Designing a nanobody against the protein-export chaperone SecB

The target is the protein-export chaperone SecB from Bacteroidia, possibly a single domain of it.

Target sequence: MVEKQLKFEHPFRIYEIKTNSFSVKDLKSEEAESFSAKDLTFKTRPSFGFDEELRVIKVSLNISYSYKEEDYLRIDVDTIFEIAEVENLPLQDKNLLATLLGIAFSTTRGIILTLTVGNFMNKFYLPIINPSEIIEDSFK

Starting nanobody, numbered sequentially along the chain: EVQLVESGGGLVQAGGSLRLSCAASGSTDDILGMGWYRQAPGKQRVVVASIFRSGITKYSNSVKGRFTISRDNAKNTVYLQMNSLKPEDTAVYYCWLLDFSFDRYWGQGTQVTVSS

Folding the sequences together gives this model.
């Protein structure tokens, strides 16, 4: 494996990542030992923001882990992308939006993993999603 | 709520310089970027310059090399240094602010008039 210098020549780039809020409940060892992954569910509400003058697209992810219908972990993350030199933001480009959503999800998965180091929830990961399906459903 | 106050406009001869200031007040903790647009009589507003929280700047082609945008983070104030002014730069200049919620705020505007 050869070390490589990364070069960023891309039609878009990550401009800003902001964790707006994060909380997780503590588990005692007894509760952790009785924990059932079958009862853990993941909820997300993605949304998009756009600004033509800065040429940015924001992907907002509101995510919770629910255990037996109680929220155990909550996080809000904004991932802001700068879109390279276009006259108008390509707001109807479903492939672009799906790509940005996928990046935002993967970024958020990593953020959660980092924020939960030493915590019981560090064992669980945001599911792998199909961003194209999520975007297509948003256009219906 | 955010309020923006512009200052520094006025009348200047072609080839001259002006410096505009815009001070932001209120709930300004989550600023993504600030900038300037201008609107000449009977025309649509056009973007002049912008500055991201990171310090990255962008300019319209019509002002590149003549105008410089800068920001004082401690004061939440953005400046527009306008050099080599031309009559076509005559307009009302508006400061704008975009926050992380993608809400936009505008100031009341300041008149810049460049005489021949």
């Amino acid at each position: 494996m050869v070390e490589k210098q990364l070069k960023f020549e891309h039609p878009f780039r990550i401009y800003e990542i902001k964790t707006n809020s994060f909380s997780v409940k503590d588990l005692k060892s007894e509760e952790a030992e009785s924990f059932s992954a079958k009862d853990l569910t993941f909820k997300t509400r993605p949304s998009f923001g756009f600004d033509e003058e800065l040429r940015v697209i924001k992907v907002s992810l509101n995510i919770s882990y629910s255990y037996k219908e109680e929220d155990y972990l909550r996080i809000d993350v904004d991932t802001i992308f700068e879109i390279a030199e276009v006259e108008n933001l390509p707001l109807q480009d479903k492939n672009l939006l799906a790509t940005l959503l996928g990046i935002a999800f993967s970024t958020t998965r990593g953020i959660i993993l980092t924020l939960t180091v030493g915590n019981f929830m560090n064992k669980f990961y945001l599911p792998i999603i199909n961003p194209s399906e999520i975007i297509e459903d948003s256009f219906k | 709520e955010v309020q923006l106050v512009e200052s520094g406009g006025g009348l200047v001869q072609a080839g001259g310089s002006l410096r505009l200031s815009c001070a932001a007040s209120g709930s300004t903790d989550d600023i993504l970027g600030m900038g300037w647009y201008r609107q000449a009589p009977g025309k649509q507003r056009v973007v002049v310059a912008s500055i991201f929280r990171s310090g990255i700047t962008k300019y319209s082609n019509s002002v590149k090399g003549r105008f410089t945008i800068s920001r004082d983070n401690a004061k939440n104030t953005v400046y527009l240094q306008m050099n080599s002014l031309k009559p076509e730069d005559t307009a009302v200049y508006y400061c704008w602010l975009l926050d992380f919620s993608f809400d936009r705020y505008w100031g009341q505007g300041t008149q810049v008039t460049v005489s021949s």

All structures and binding effects described here are computed predictions, not experimental measurements.

The first mutant, R104K in the nanobody's CDR3, is predicted to strengthen binding. Arg104 forms a salt bridge with target Asp51 but only rests against target Glu53, whereas lysine pairs with both acids. Its flexible, positively charged tip probably fits this acidic patch better, enough to offset losing the hydrogen bond from binder Lys58 to the backbone of target Leu54 and the contact between binder Phe102 and target Asp51. The R104K mutant becomes the parent sequence.

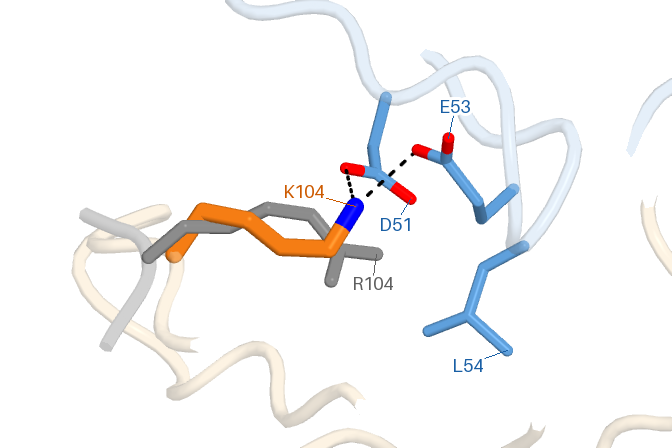
R104K near target Asp51, Glu53 and Leu54, with the old side chain in gray, the new one in orange and target residues in blue. These views use one predicted model apiece and draw its polar contacts as dashes; a bond that most other predictions lack is treated as absent in the text.

F100Y, also in CDR3, ranks higher than the parent sequence. Phe100 lies against target Glu16, Lys18, Asp78 and Ile80 and makes a backbone hydrogen bond with target Lys58. Tyrosine keeps all of this except the Asp78 contact and adds a hydrogen bond to Glu16, although binder Arg53 loses a backbone hydrogen bond with target Tyr15. A ring with a polar tip seems to suit this partly greasy, partly charged surface. The parent sequence now carries R104K/F100Y.

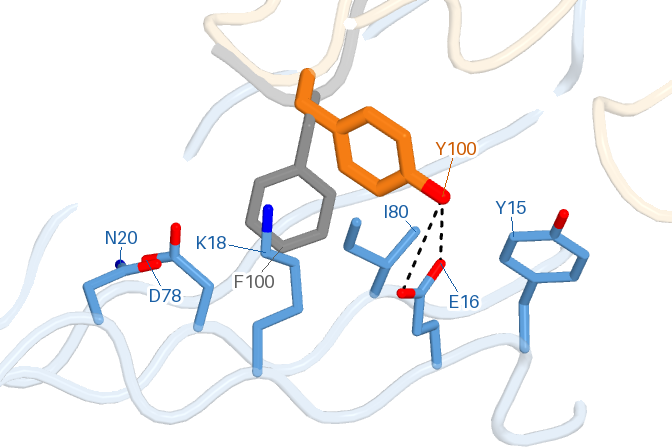
F100Y among target Glu16, Lys18, Asp78 and Ile80.

In CDR2, S54N is predicted to weaken binding. Ser54 sits against target Tyr15 and shares a backbone hydrogen bond with it. Asparagine stays in contact but loses that bond, perhaps because the larger side chain shifts the loop. Further away, binder Tyr100 comes off target Lys18 and binder Phe102 off target Ile57. The parent sequence keeps its serine.

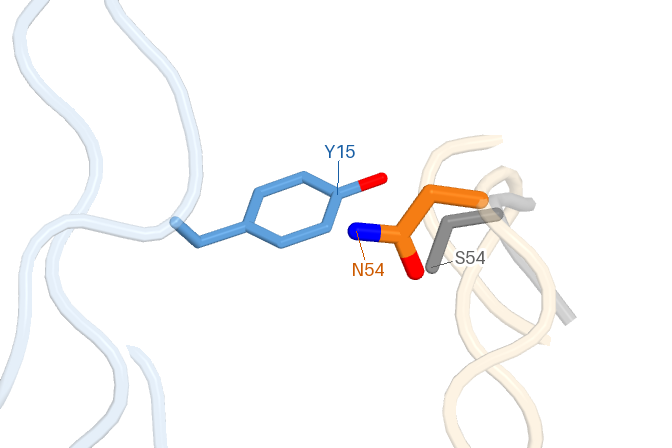
S54N beside target Tyr15.

The CDR3 mutant F102L ranks far worse. The phenylalanine ring covers target Gly49, Phe50, Val56, Ile57 and Lys58, while leucine reaches only Gly49 and Phe50, and binder Lys104 no longer packs against target Asp51. Being hydrophobic is apparently not enough here: it seems to take a broad, flat ring to span these neighboring strands.

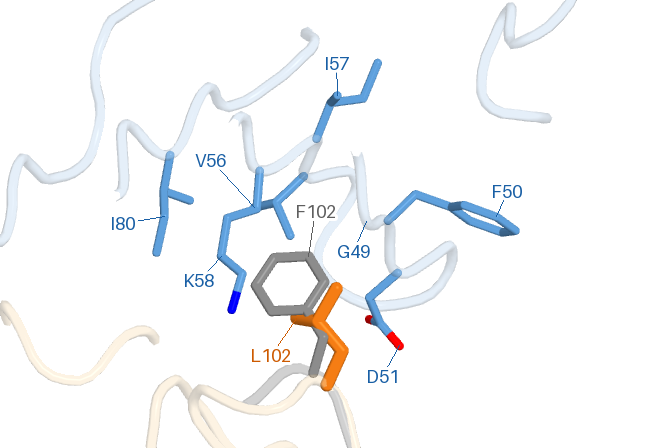
F102L with target Gly49, Phe50, Val56, Ile57 and Lys58.

L98Y, in the same loop, is predicted to weaken binding sharply. Leu98 nestles against target Asp51 and Leu54. With tyrosine, the complex has no reliable predicted arrangement, so there are no new contacts to interpret. The longer, rigid ring may simply not fit the space that leucine fills.

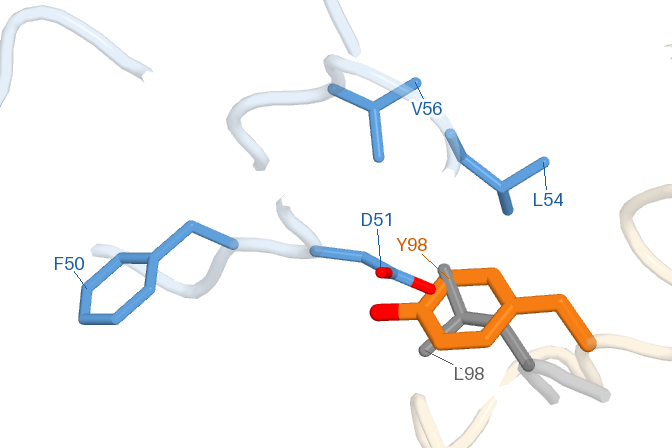
L98Y near target Phe50, Asp51, Leu54 and Val56.

With Y59H in CDR2, the ranking is essentially unchanged. Neither tyrosine nor histidine makes a consistent contact with the target, which probably explains why the swap matters so little. The change is not carried forward.

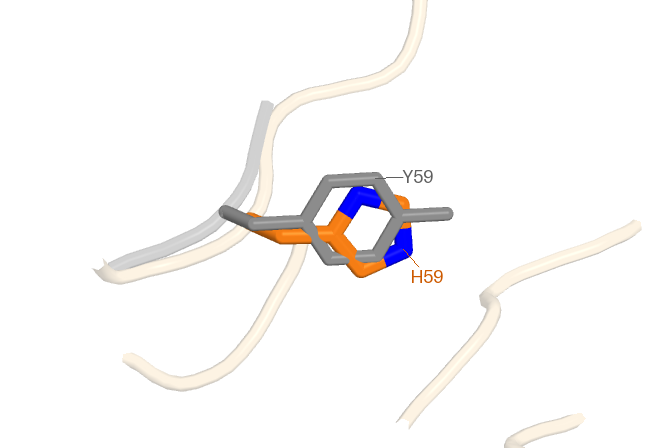
Y59H, with no target residue close enough to be drawn.

Next door, K58P ranks lower than the parent sequence. The binder's Lys58 forms a salt bridge with target Glu82, and proline makes no lasting contact in its place. Binder Phe102 also slips off target Ile57. Losing the charge pair is the simplest explanation, though proline could also distort the local backbone.

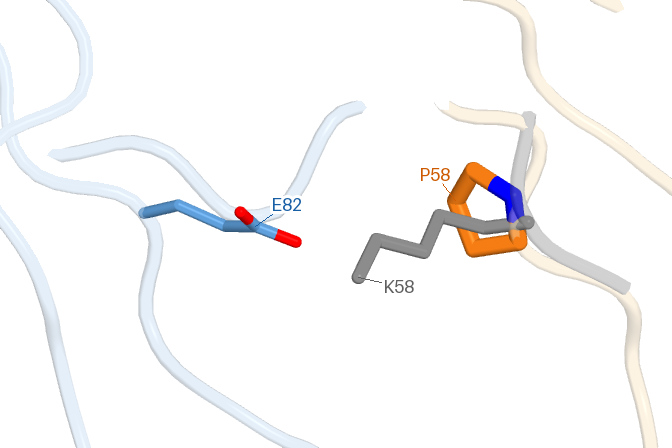
K58P and target Glu82.

For S50D, again in CDR2, the prediction is much weaker binding. Ser50 only grazes target Leu54, whereas aspartate presses against it and forms a salt bridge with target Arg55. However, binder Lys58 now sits close to that similarly charged arginine, even as it gains packing against target Glu82. In the framework, binder Arg45 loses its salt bridge with target Glu53, and binder Val47 loses contact with the same residue. The new charge pair seems a poor trade for these disturbances and for placing an acid against a leucine.

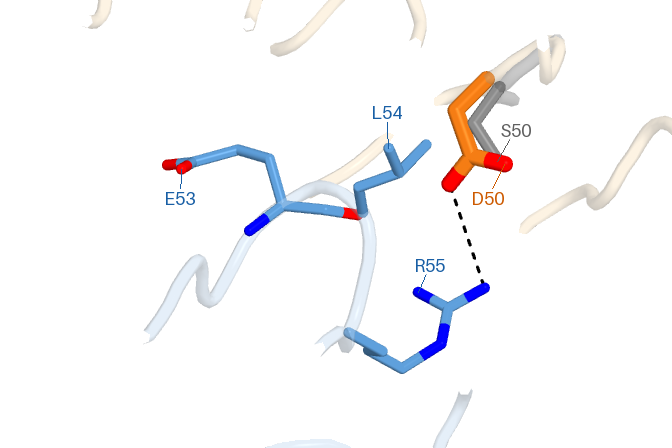
S50D near target Glu53, Leu54 and Arg55.

S54I ranks worse than the parent sequence. Isoleucine still leans on target Tyr15, but the backbone hydrogen bond seen with serine is gone. A hydrophobic group next to an aromatic ring can be favorable, but here the branched side chain probably makes the loop's close approach harder.

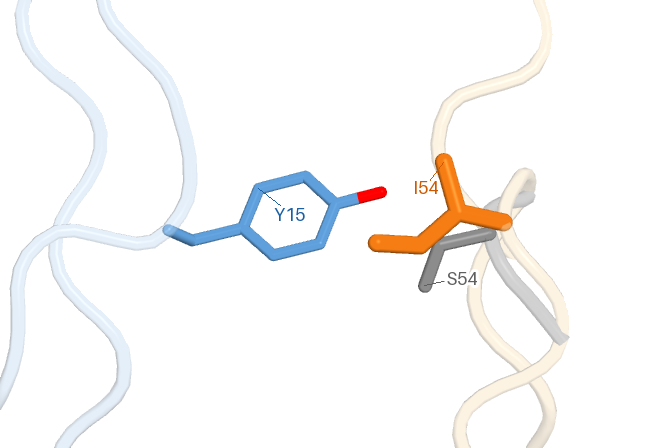
S54I beside target Tyr15.

At the base of CDR3, W96A is predicted to weaken binding greatly. Trp96 lies against target Glu53 and Leu54, and alanine is too short to hold on to either. Binder Tyr37 picks up a contact with Glu53, but binder Leu32 leaves target Leu54, binder Phe52 leaves target Glu82, and the salt bridge from binder Arg45 to Glu53 breaks. Such widespread losses suggest that the tryptophan helps seat this whole target loop.

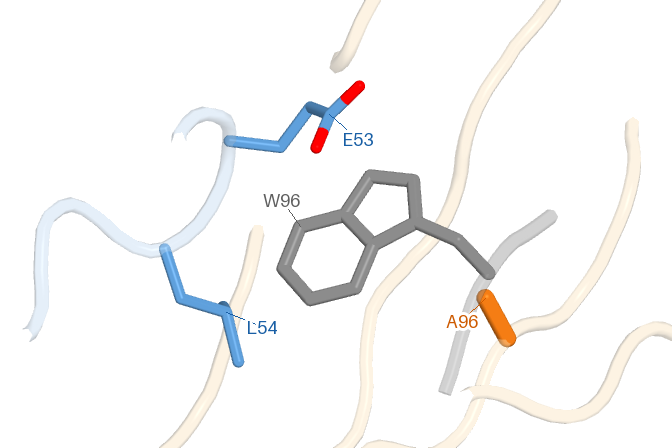
W96A with target Glu53 and Leu54.

The CDR1 mutant G33Y ranks far lower. Gly33 just brushes target Leu54, and the tyrosine version yields no trustworthy model of the complex. A plausible reading is that glycine, having no side chain, leaves room for the target's leucine. A residue that makes little contact is not necessarily free to change.

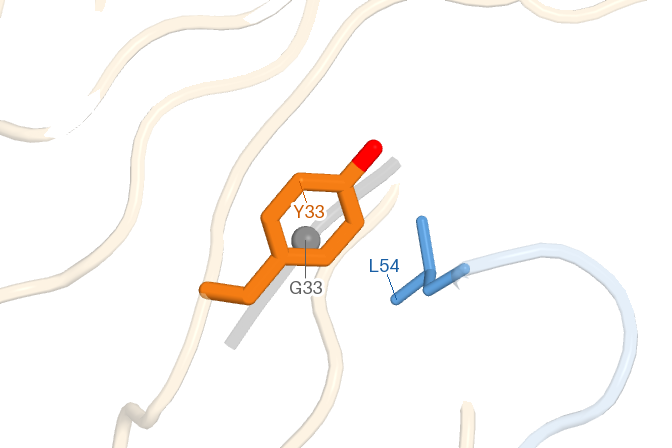
G33Y next to target Leu54.

Back in CDR2, S54Q is predicted to weaken binding. Serine offers both packing and a backbone hydrogen bond with target Tyr15, while glutamine hardly reaches that residue despite being longer. Extra length and polarity do not appear to compensate for serine's snug fit.

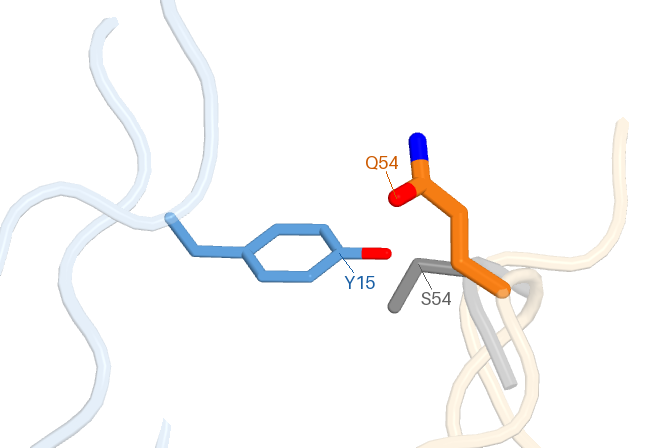
S54Q beside target Tyr15.

S54E ranks below the parent sequence. Glutamate both touches target Tyr15 and hydrogen bonds with it, and binder Leu32 and Arg53 gain backbone hydrogen bonds with that tyrosine, while binder Phe102 loses target Ile57. These contacts do not readily explain the drop. Since asparagine, isoleucine and glutamine also rank lower, serine's small size may be what matters.

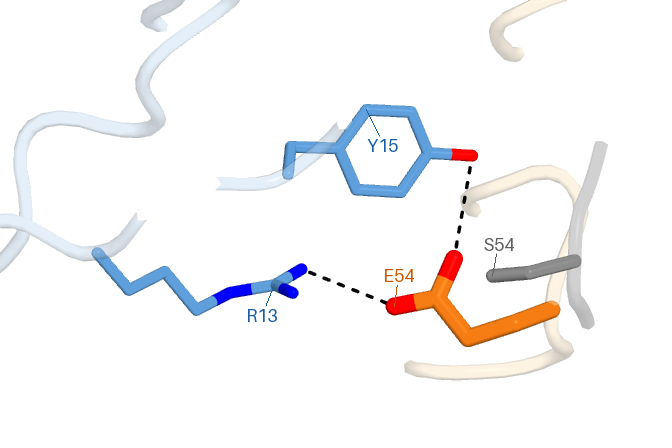
S54E near target Arg13 and Tyr15.

Predicted binding weakens with F52Y in CDR2. Phe52 contacts target Tyr15, Leu54, Val56 and Glu82. Tyrosine gives up Val56 and adds a hydrogen bond to the backbone of Leu54. Elsewhere, binder Arg53 gains a backbone hydrogen bond with Tyr15, and binder Tyr100 picks up target Asp78 but loses its bond to target Glu16. Binder Phe102 also leaves target Ile57. Accommodating the hydroxyl seems to shift the fit, so the same swap that helps at binder position 100 hurts here.

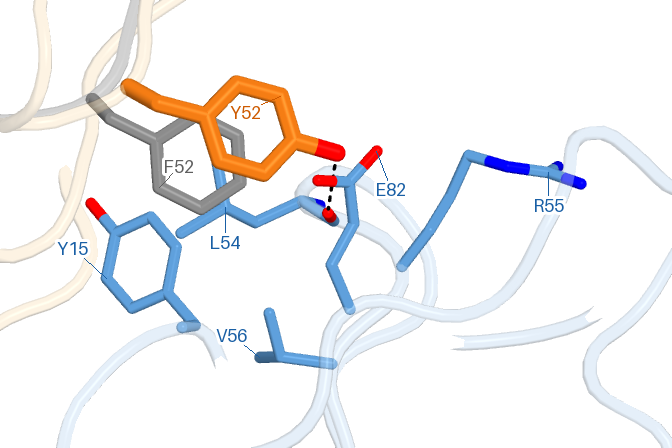
F52Y among target Tyr15, Leu54, Val56 and Glu82.

The CDR3 mutant Y100R ranks worse. Arginine still lies along target Glu16 and Lys18, and replaces tyrosine's hydrogen bond to Glu16 with a salt bridge. But it puts a positive charge beside Lys18 and loses both the contact with target Ile80 and the backbone hydrogen bond with target Lys58. With opposite charges side by side on the target, a neutral ring is probably the better match.

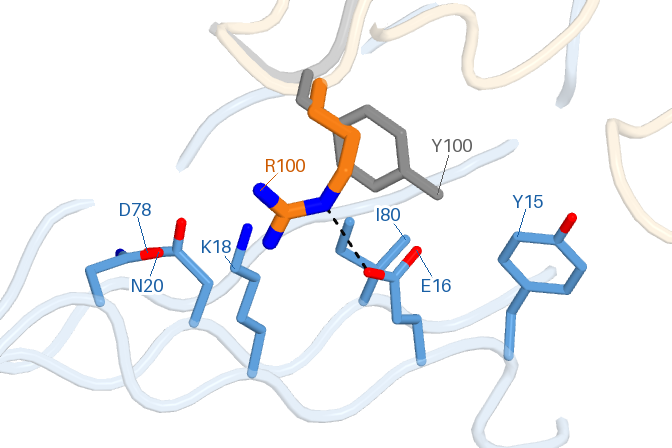
Y100R among target Glu16, Lys18, Asp78 and Ile80.

The best design overall is R104K/F100Y, which ranks far higher than the starting nanobody. Confidence in its predicted interface is moderate.

Final sequence: EVQLVESGGGLVQAGGSLRLSCAASGSTDDILGMGWYRQAPGKQRVVVASIFRSGITKYSNSVKGRFTISRDNAKNTVYLQMNSLKPEDTAVYYCWLLDYSFDKYWGQGTQVTVSS

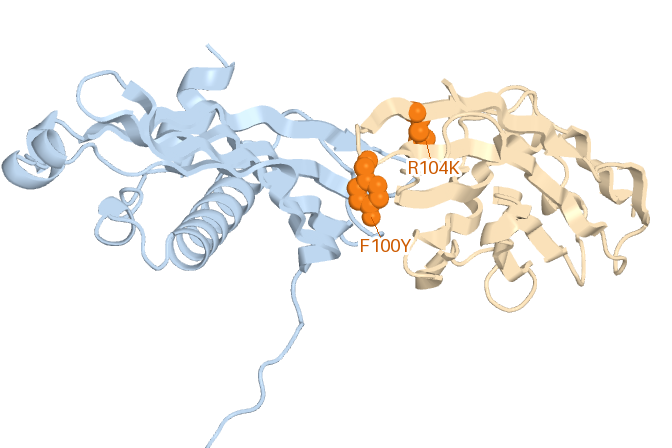
The whole final complex, with the target in pale blue, the binder in pale orange and the side chains changed by R104K/F100Y as orange spheres.

For this target, the predictions favor a closely fitted hydrophobic center around target Leu54. On the binder, that means a large ring at Trp96, a compact aliphatic side chain at Leu98 and a ring without a hydroxyl at Phe52, with Gly33 and Ser50 staying small. Binder Leu32 joins this cluster, though no change to it is tested. Alongside, binder Phe102 supplies a broad ring across target Gly49, Phe50 and Val56 through Lys58.

Around that center, the predictions favor binder Lys104 pairing with target Asp51 and Glu53, binder Lys58 pairing with target Glu82, and binder Tyr100 covering target Ile80 while hydrogen bonding to target Glu16. Binder Ser54 ranks above every larger residue tried against target Tyr15, whereas binder position 59 tolerates histidine.

They disfavor shrinking the binder's aromatic anchors, adding bulk or an acid next to target Leu54, and placing a positive charge near target Lys18. A new hydrogen bond or salt bridge appears to pay off only when most of the surrounding fit survives.